# Binder design notes: a minibinder against TusB from Thermoplasmata archaeon

Target, sulfurtransferase complex subunit TusB: MNLLYQIKRSPYISRDLEHILIVAREGSHILLYQDAVLAAAVTEENRLWLERLTMAGVTPHVLDEDLRARGVTKLLDGIDVINYSGWVDLVAEFQPVSC
Binder, 93-residue starting design: HHHHHSSSSSASIEEVLQAYRERLGPDSDIAALLEEFRSVDPDNVPEAVEVLSDLMEVVRRSGPDDEYLVAAITAFFRDFLARHYRREARRRQ

Every structure and every verdict on binding below comes from computer prediction, not from an experiment. Whether any of these designs really binds is unknown.

TusB proteins are best known as part of a sulfur relay that helps modify transfer RNA. The site is mostly one target helix, running from Tyr84 through Trp87, Val88, Asp89, Val91 and Ala92 to Glu93. Around it lie the strand residues Gln6, Gln95, Pro96 and Ser98, and the loop residues Met1, Lys8, Tyr33, Gln34, Asn83 and Phe94. It is a greasy, aromatic surface with a polar rim.

The starting binder covers it with helices 3 and 4. On helix 3, Val45, Pro46 and Val49 meet target Tyr84, and Val49 also reaches Trp87. Leu52 and Met56 cover Val91, joined by Val88 and Pro96 respectively, and Glu57 rests against Pro96. Glu50 hydrogen-bonds to Tyr33 and Gln34, Ser53 to Gln6, and Arg60 to the backbone of Val91, Ala92 and Phe94. On helix 4, Thr74 meets Ala92, Phe77 meets Val88, Leu81 meets Tyr84 and Val88, Arg78 forms a salt bridge with Asp89, and Tyr85 hydrogen-bonds to the backbone of Tyr84. This design is the first baseline.

## 1. D54E/D65V/L81E

In the D54E/D65V/L81E variant, the predicted interaction with the target is greatly weakened, and the baseline stays. The model no longer finds a clear placement for the binder. Asp54 and Asp65 sit at the edge, near target Ser98 and Met1, while Leu81 lies against Tyr84 and Val88. A likely reason is that L81E puts a negative charge on that greasy contact, though the three edits are not separated.

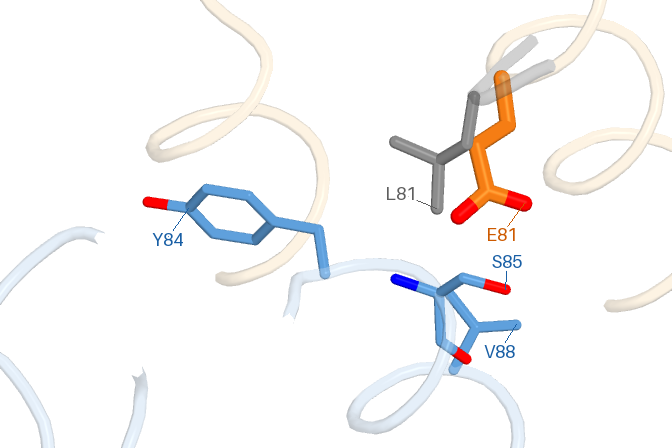
Close-up of L81E, with the old side chain in gray, the new one in orange and target residues Tyr84, Ser85 and Val88 in blue. Here and below, any dashes link polar atoms that lie close in one sampled model; some don't hold up in repeat predictions, and the text doesn't count them.

## 2. V45A/E57V

Tried V45A/E57V; binding to the target drops, per model, and the baseline stays. Both new side chains keep their partners: Ala45 still touches target Tyr84, and Val57 still touches Pro96. What disappears is next door, where the unedited Glu50 loses its hydrogen bond and its packing with Tyr33. That loss may explain the result, but the contacts don't show which edit causes it.

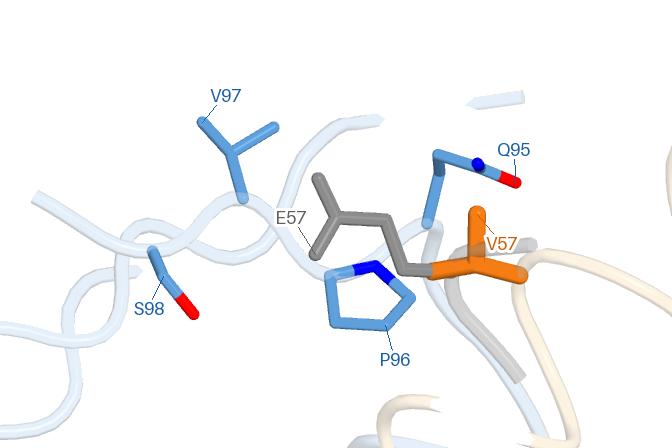
Close-up of E57V, with target residues Gln95, Pro96, Val97 and Ser98.

## 3. V49I/M56Y/R61L/F77L

Against the running best, V49I/M56Y/R61L/F77L is predicted to leave a much poorer binder, so the baseline stays. Ile49 keeps target Trp87 but loses Tyr84. Tyr56 trades Val91 for Gln95 while holding Pro96. Leu77 stays on Val88, and residue 61 has no steady partner before or after. Glu50 gains a salt bridge with Lys8, yet Arg60 loses its hydrogen bonds to the backbone of Val91 and Ala92. The drop plausibly reflects that lost polar anchoring, with no single edit to blame.

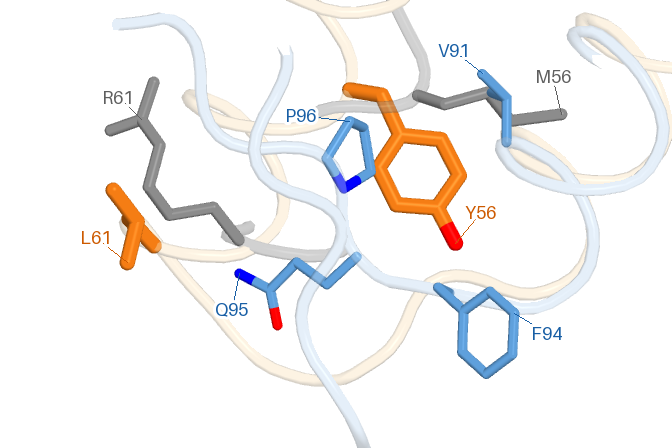
Close-up of M56Y and R61L, with target residues Val91, Phe94, Gln95 and Pro96.

## 4. P46A/L81Q

Under the P46A/L81Q variant, interaction with the target is strongly disfavoured, according to the model, and the baseline stays. Pro46 and Leu81 both rest on target Tyr84, and Leu81 also covers Val88. With both changed, the predicted placement becomes unclear. Ala46 offers less surface, and Gln81 brings a polar group to a greasy spot; either could contribute.

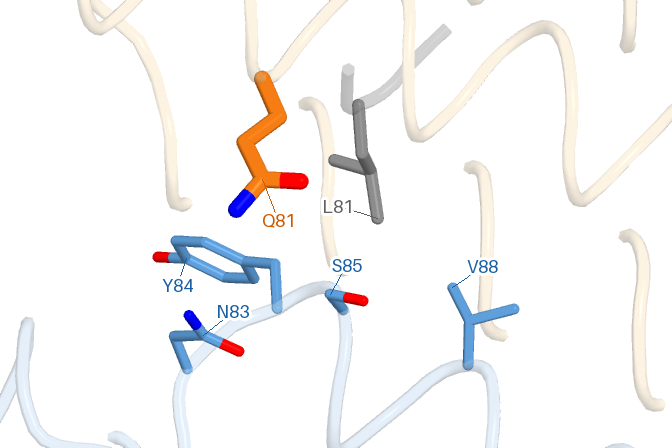
Close-up of L81Q, with target residues Asn83, Tyr84, Ser85 and Val88.

## 5. P46N/E57G/T74I/R78T

In the P46N/E57G/T74I/R78T variant, the predicted interaction with the target is greatly weakened, and the baseline stays. The edits touch four contacts at once: Pro46 on target Tyr84, Glu57 on Pro96, Thr74 on Ala92, and the salt bridge from Arg78 to Asp89. No clear placement survives. Threonine has no charge with which to replace that salt bridge, a probable part of the loss, but the other three edits may matter as much.

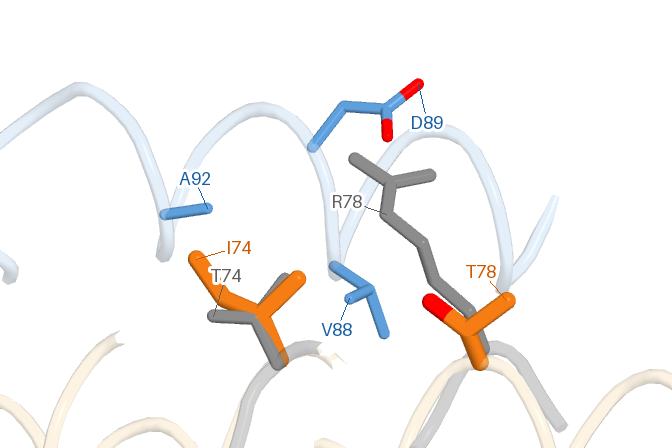
Close-up of R78T and T74I, with the variant laid onto the earlier design's pose and target residues Val88, Asp89 and Ala92.

## 6. E57V/Y85D

Tried E57V/Y85D; binding to the target drops, per model, and the baseline stays. Val57 remains against target Pro96, as Glu57 was. At position 85, on helix 4, the tyrosine's hydrogen bond to the backbone of Tyr84 is gone, and Asp85 finds no steady partner. The lost tyrosine contact is the likelier cause, since position 57 keeps its contact.

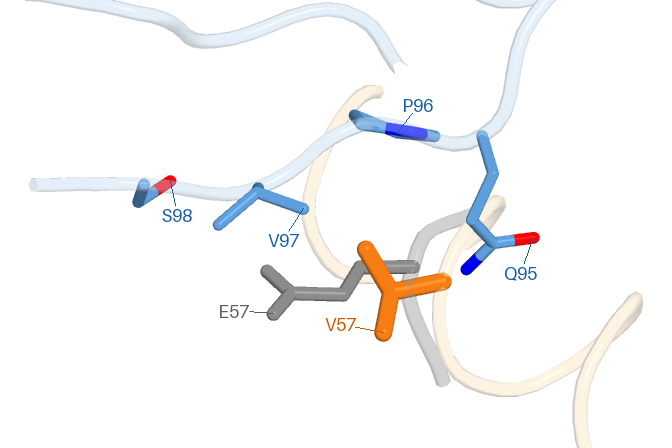
Close-up of E57V, with target residues Gln95, Pro96, Val97 and Ser98.

## 7. E50I/S53D/T74L/F77W

Against the running best, E50I/S53D/T74L/F77W is predicted to leave a much poorer binder, so the baseline stays. Glu50 and Ser53 supply hydrogen bonds to Tyr33, Gln34 and Gln6 of the target, while Thr74 and Phe77 rest on Ala92 and Val88. The variant has no clear placement. Ile50 cannot make the hydrogen bonds that Glu50 made, which probably hurts, though the edits cannot be told apart.

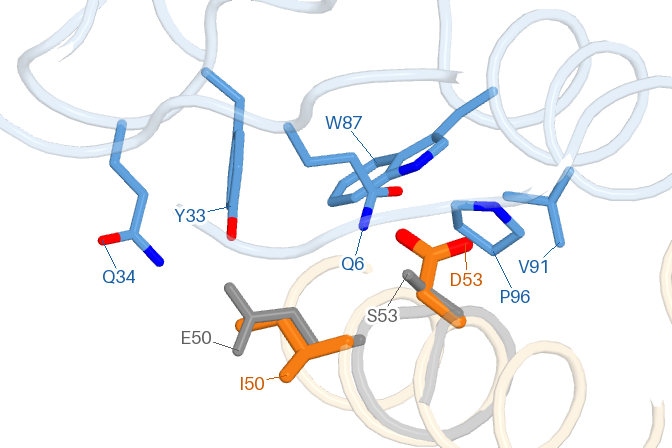
Close-up of S53D and E50I, with the variant laid onto the earlier design's pose and target residues Gln6, Tyr33, Gln34, Trp87, Val91 and Pro96.

## 8. P46T/L52Y

Under the P46T/L52Y variant, interaction with the target is favoured, according to the model, and this candidate becomes the new baseline. Pro46 touched only target Tyr84; Thr46 hydrogen-bonds to Tyr84 and also packs against Tyr33, Gln34 and Trp87. Tyr52 covers Val88 and Val91, just as Leu52 did. Glu50 gains a salt bridge with Lys8, while Thr74 and Phe77 on helix 4 let go of Ala92 and Val88. The gain fits a small side chain that is both polar and greasy among aromatic neighbours, though L52Y came along with it.

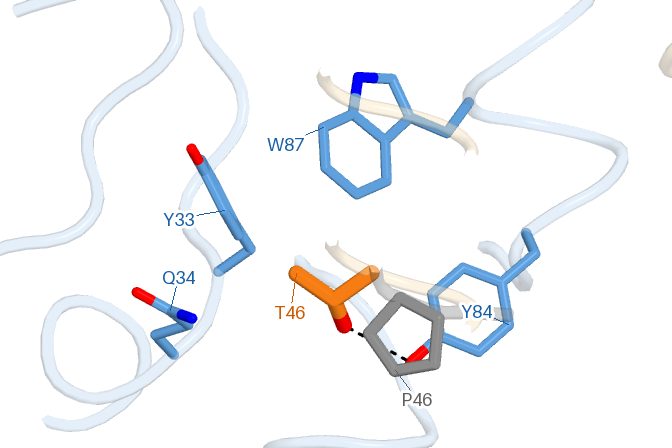
Close-up of P46T, with target residues Tyr33, Gln34, Tyr84 and Trp87.

## 9. Y52R/Y85D

In the Y52R/Y85D variant, the predicted interaction with the target is greatly weakened, and the baseline keeps Tyr at both positions. Tyr52 covers target Val88 and Val91. Tyr85 packs on Asn83 and Tyr84 and hydrogen-bonds to the backbone of Tyr84. With both replaced, the placement is no longer clear. Arg52 would set a positive charge against two valines, a plausible cost on top of losing Tyr85.

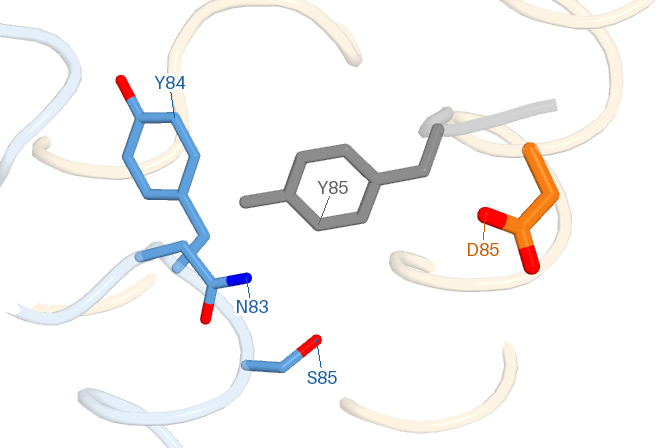
Close-up of Y85D, with the variant laid onto the earlier design's pose and target residues Asn83, Tyr84 and Ser85.

## 10. V45Y/L81Q/E88K

Tried V45Y/L81Q/E88K; binding to the target drops sharply, per model, and the baseline stays. Val45 and Leu81 both lean on target Tyr84, with Leu81 also on Val88, whereas Glu88 has no steady partner. The variant has no clear placement. Gln81 again puts a polar group on a greasy contact, and Tyr45 is much bulkier than valine; the trial doesn't say which matters more.

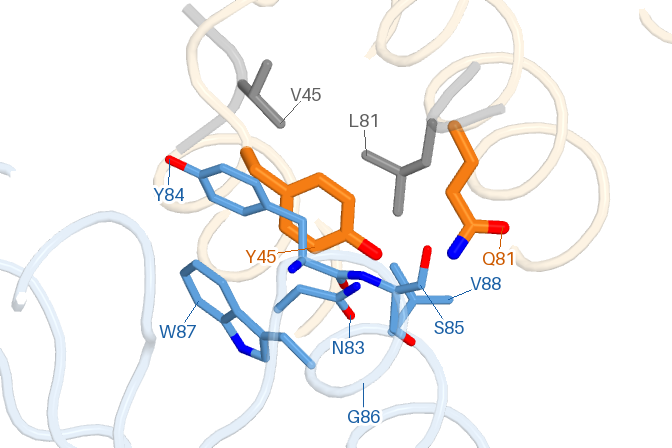
Close-up of V45Y and L81Q, with the variant laid onto the earlier design's pose and target residues Asn83, Tyr84, Ser85, Gly86, Trp87 and Val88.

## 11. V45A/Y68E/H84Y

Against the running best, V45A/Y68E/H84Y is predicted to leave a better binder, and it becomes the new baseline. Ala45 keeps its contact with target Tyr84. Residue 68 has no steady partner before or after. On helix 4, His84 only grazed target Tyr84, while the binder's new Tyr84 packs firmly against it. That added aromatic contact is the clearest change and a likely source of the gain.

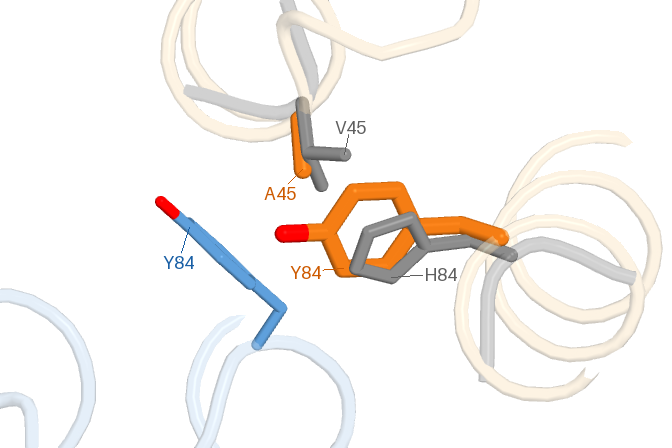
Close-up of V45A and H84Y, with target residue Tyr84.

## 12. H3R/A48I

Under the H3R/A48I variant, interaction with the target is essentially unaffected, according to the model, and the baseline stays. Residue 3 lies in the loose N-terminal stretch and residue 48 on helix 3, and neither has a steady target partner in either version. With no contact made or lost, a flat result is what one would expect.

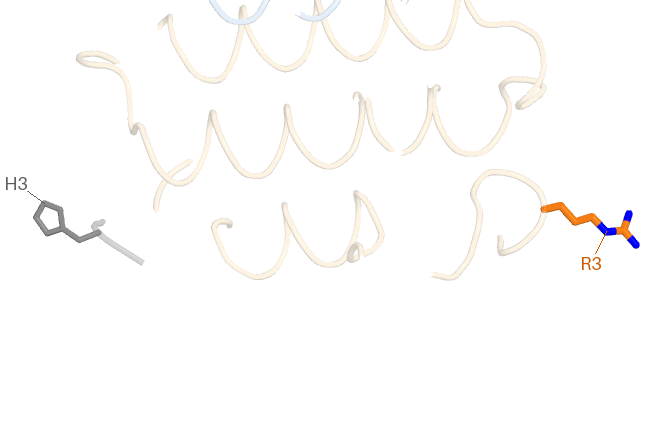
Close-up of H3R, with the old binder laid onto the new pose and no target residue close enough to be drawn.

## 13. S53Y/M56R

In the S53Y/M56R variant, the predicted interaction with the target is greatly weakened, and the baseline stays. Ser53 hydrogen-bonds to target Gln6 and packs on Val91, which Met56 also covers. The variant loses its clear placement. Tyr53 is far larger than serine, and Arg56 brings charge to a greasy contact; both are plausible causes, and they are not separated.

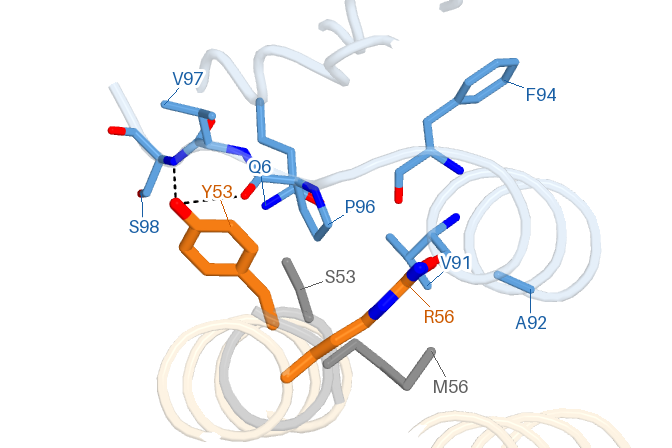
Close-up of S53Y and M56R, with target residues Gln6, Val91, Ala92, Phe94, Pro96, Val97 and Ser98.

## 14. T46I/Y52L

Tried T46I/Y52L; binding to the target drops, per model, and the baseline stays. Ile46 still packs on target Tyr33, Gln34 and Tyr84, but loses Trp87 and the hydrogen bond to Tyr84, which isoleucine's side chain cannot make. Leu52 holds Val88 and Val91. Thr74 and Phe77 regain Ala92 and Val88, while Ser53 loses its packing on Val91. The missing hydrogen bond at position 46 is a likely reason, and the regained helix 4 contacts don't make up for the loss.

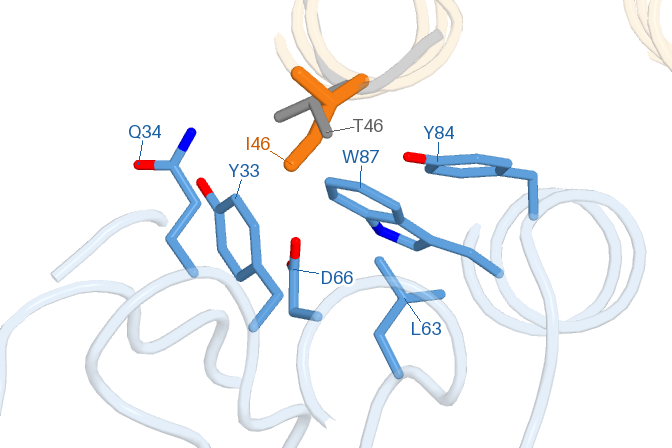
Close-up of T46I, with target residues Tyr33, Gln34, Leu63, Asp66, Tyr84 and Trp87.

## 15. S28A/E36R/E57V/L81I

Against the running best, S28A/E36R/E57V/L81I is predicted to leave a better binder, and it becomes the new baseline. Residues 28 and 36, on helix 2, have no steady target partner. Glu57 only skimmed Gln95 and Pro96, whereas Val57 packs on Pro96, and Ser53 now reaches that proline too. Ile81 keeps target Tyr84 and exchanges Val88 for Ser85, while Val49 lets go of Tyr84. Greasier contact at Pro96 may account for the gain, but the edits arrive together.

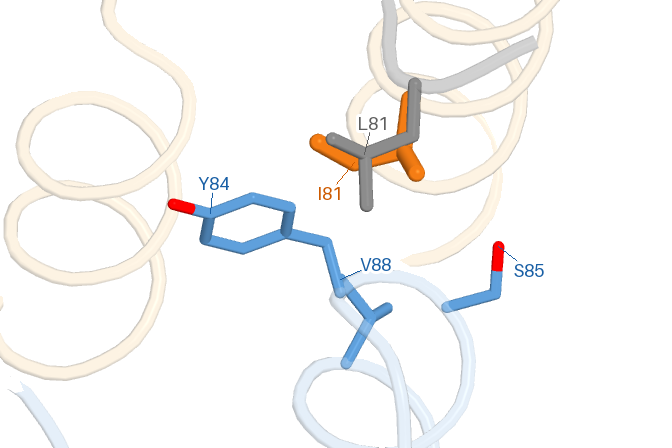
Close-up of L81I, with target residues Tyr84, Ser85 and Val88.

## 16. V49H/Y52A

Under the V49H/Y52A variant, interaction with the target is strongly disfavoured, according to the model, and the baseline stays. Val49 packs on target Trp87 and Val88, and Tyr52 on Val88 and Val91, so both edits strike the middle of the greasy patch. No clear placement remains. His49 is more polar than valine, and Ala52 gives up most of tyrosine's surface; together they probably strip too much from this patch.

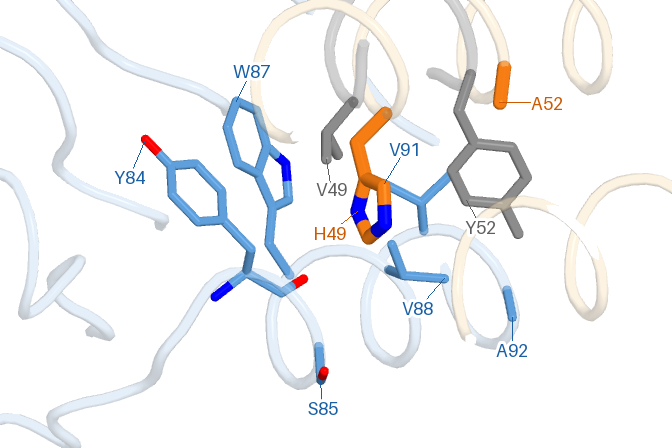
Close-up of V49H and Y52A, with the variant laid onto the earlier design's pose and target residues Tyr84, Ser85, Trp87, Val88, Val91 and Ala92.

## 17. V16L/Y52L

In the V16L/Y52L variant, the predicted interaction with the target is about preserved, and the baseline stays. Residue 16, on helix 1, has no steady target partner. Leu52 covers Val88 and Val91 as Tyr52 does. Thr74 and Phe77 regain Ala92 and Val88, and Ser53 loses Val91. Leucine seems to serve about as well as tyrosine here, which suggests that T46I did most of the harm when it was paired with Y52L.

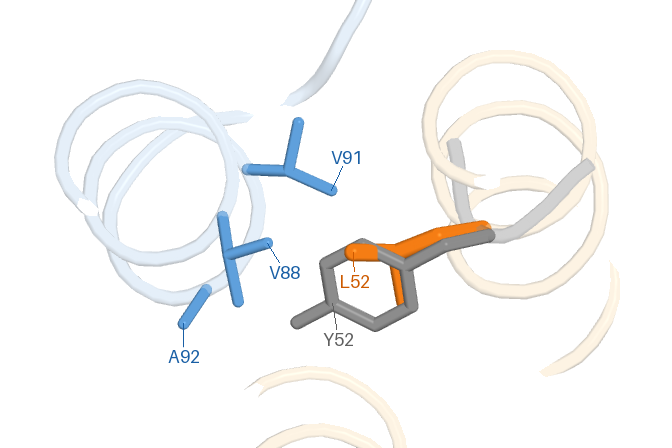
Close-up of Y52L, with target residues Val88, Val91 and Ala92.

## 18. E22S/S39A/N44D

Tried E22S/S39A/N44D; binding to the target holds about steady, per model, and the baseline stays. Residue 22 is on helix 1, residue 39 on helix 2, and residue 44 in the loop before helix 3. None has a steady target partner before or after, which fits the lack of effect.

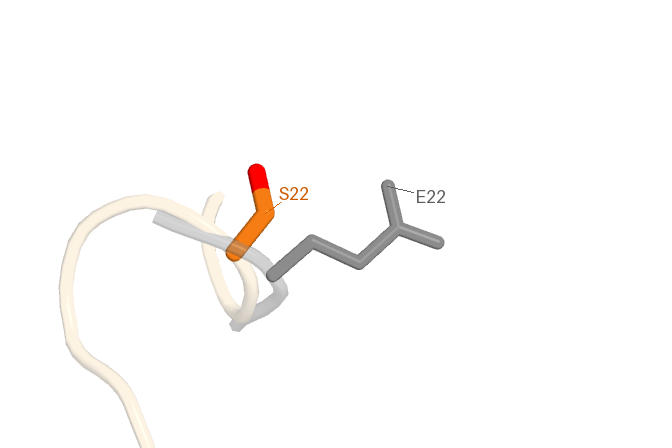
Close-up of E22S, with no target residue close enough to be drawn.

## 19. A45L/E50H/S53F/R60H

Against the running best, A45L/E50H/S53F/R60H is predicted to leave a much poorer binder, so the baseline stays. Leu45 still packs on target Tyr84, but the polar contacts fall away. His50 loses the salt bridge with Lys8 and the hydrogen bond to Tyr33, Phe53 loses the hydrogen bond to Gln6, and His60 loses those to the backbone of Val91, Ala92 and Phe94. Thr46 also lets go of Tyr33 and Trp87. Losing so much polar anchoring at once is a likely reason.

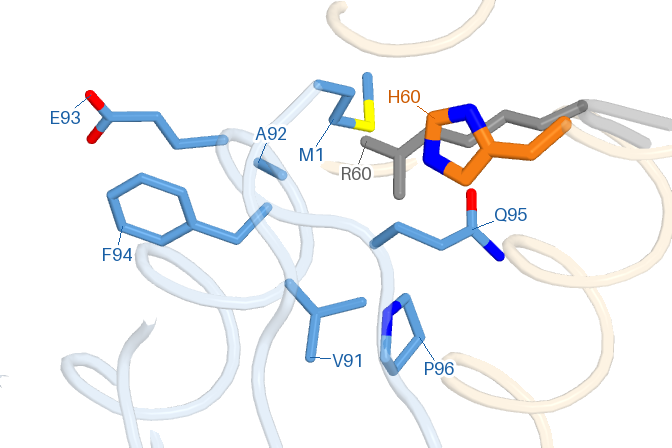
Close-up of R60H, with target residues Met1, Val91, Ala92, Glu93, Phe94, Gln95 and Pro96.

## The final design

The overall best is the candidate from trial 15, predicted to be a far better binder than the starting design.

Final binder sequence: HHHHHSSSSSASIEEVLQAYRERLGPDADIAALLERFRSVDPDNATEAVEVYSDLMVVVRRSGPDDEELVAAITAFFRDFIARYYRREARRRQ

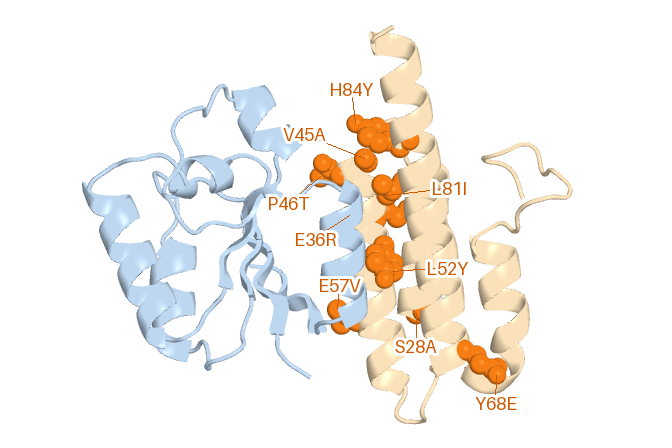
The whole final complex, with the target in pale blue, the binder in pale orange and the side chains that differ from the start as orange spheres.

## What this target wants from a binder

The predictions favor a helix that lays a greasy face along target Tyr84, Trp87, Val88 and Val91 and frames it with polar anchors. In the final model, positions 45, 49, 52, 56 and 57 of helix 3 supply most of the greasy face. Position 45 works with a small alanine. Position 49 keeps its valine, and position 56 its methionine; every variant that changed either was predicted to be worse, always alongside other edits. Position 52 accepts tyrosine or leucine, while arginine and alanine appear only in variants that did badly. Valine at 57 suits Pro96 in the final design, but it also appears in two weaker candidates, so its value depends on its surroundings.

The anchors look just as important. Threonine at 46 both packs and hydrogen-bonds to target Tyr84. Glu50 pairs with Lys8 and Tyr33, Ser53 with Gln6, Arg60 with the backbone of Val91, Ala92 and Phe94, and Arg78 with Asp89. Every candidate that replaced one of the last four was predicted to be far worse, though never through a single edit.

On helix 4, the predictions favor a greasy residue at 81, where glutamate and glutamine appear only in failing combinations, and tyrosine at 84 and 85. Contacts from Thr74 and Phe77 look dispensable, since they come and go without tracking the outcome.

What to avoid, then, is charge on the greasy face, bulk at position 53, and the loss of the polar anchors. Edits away from the interface change little. One loose end is binder Arg92, which sits near target Arg68 with like charge; no candidate tests it, so a neutral or acidic residue there is an open idea.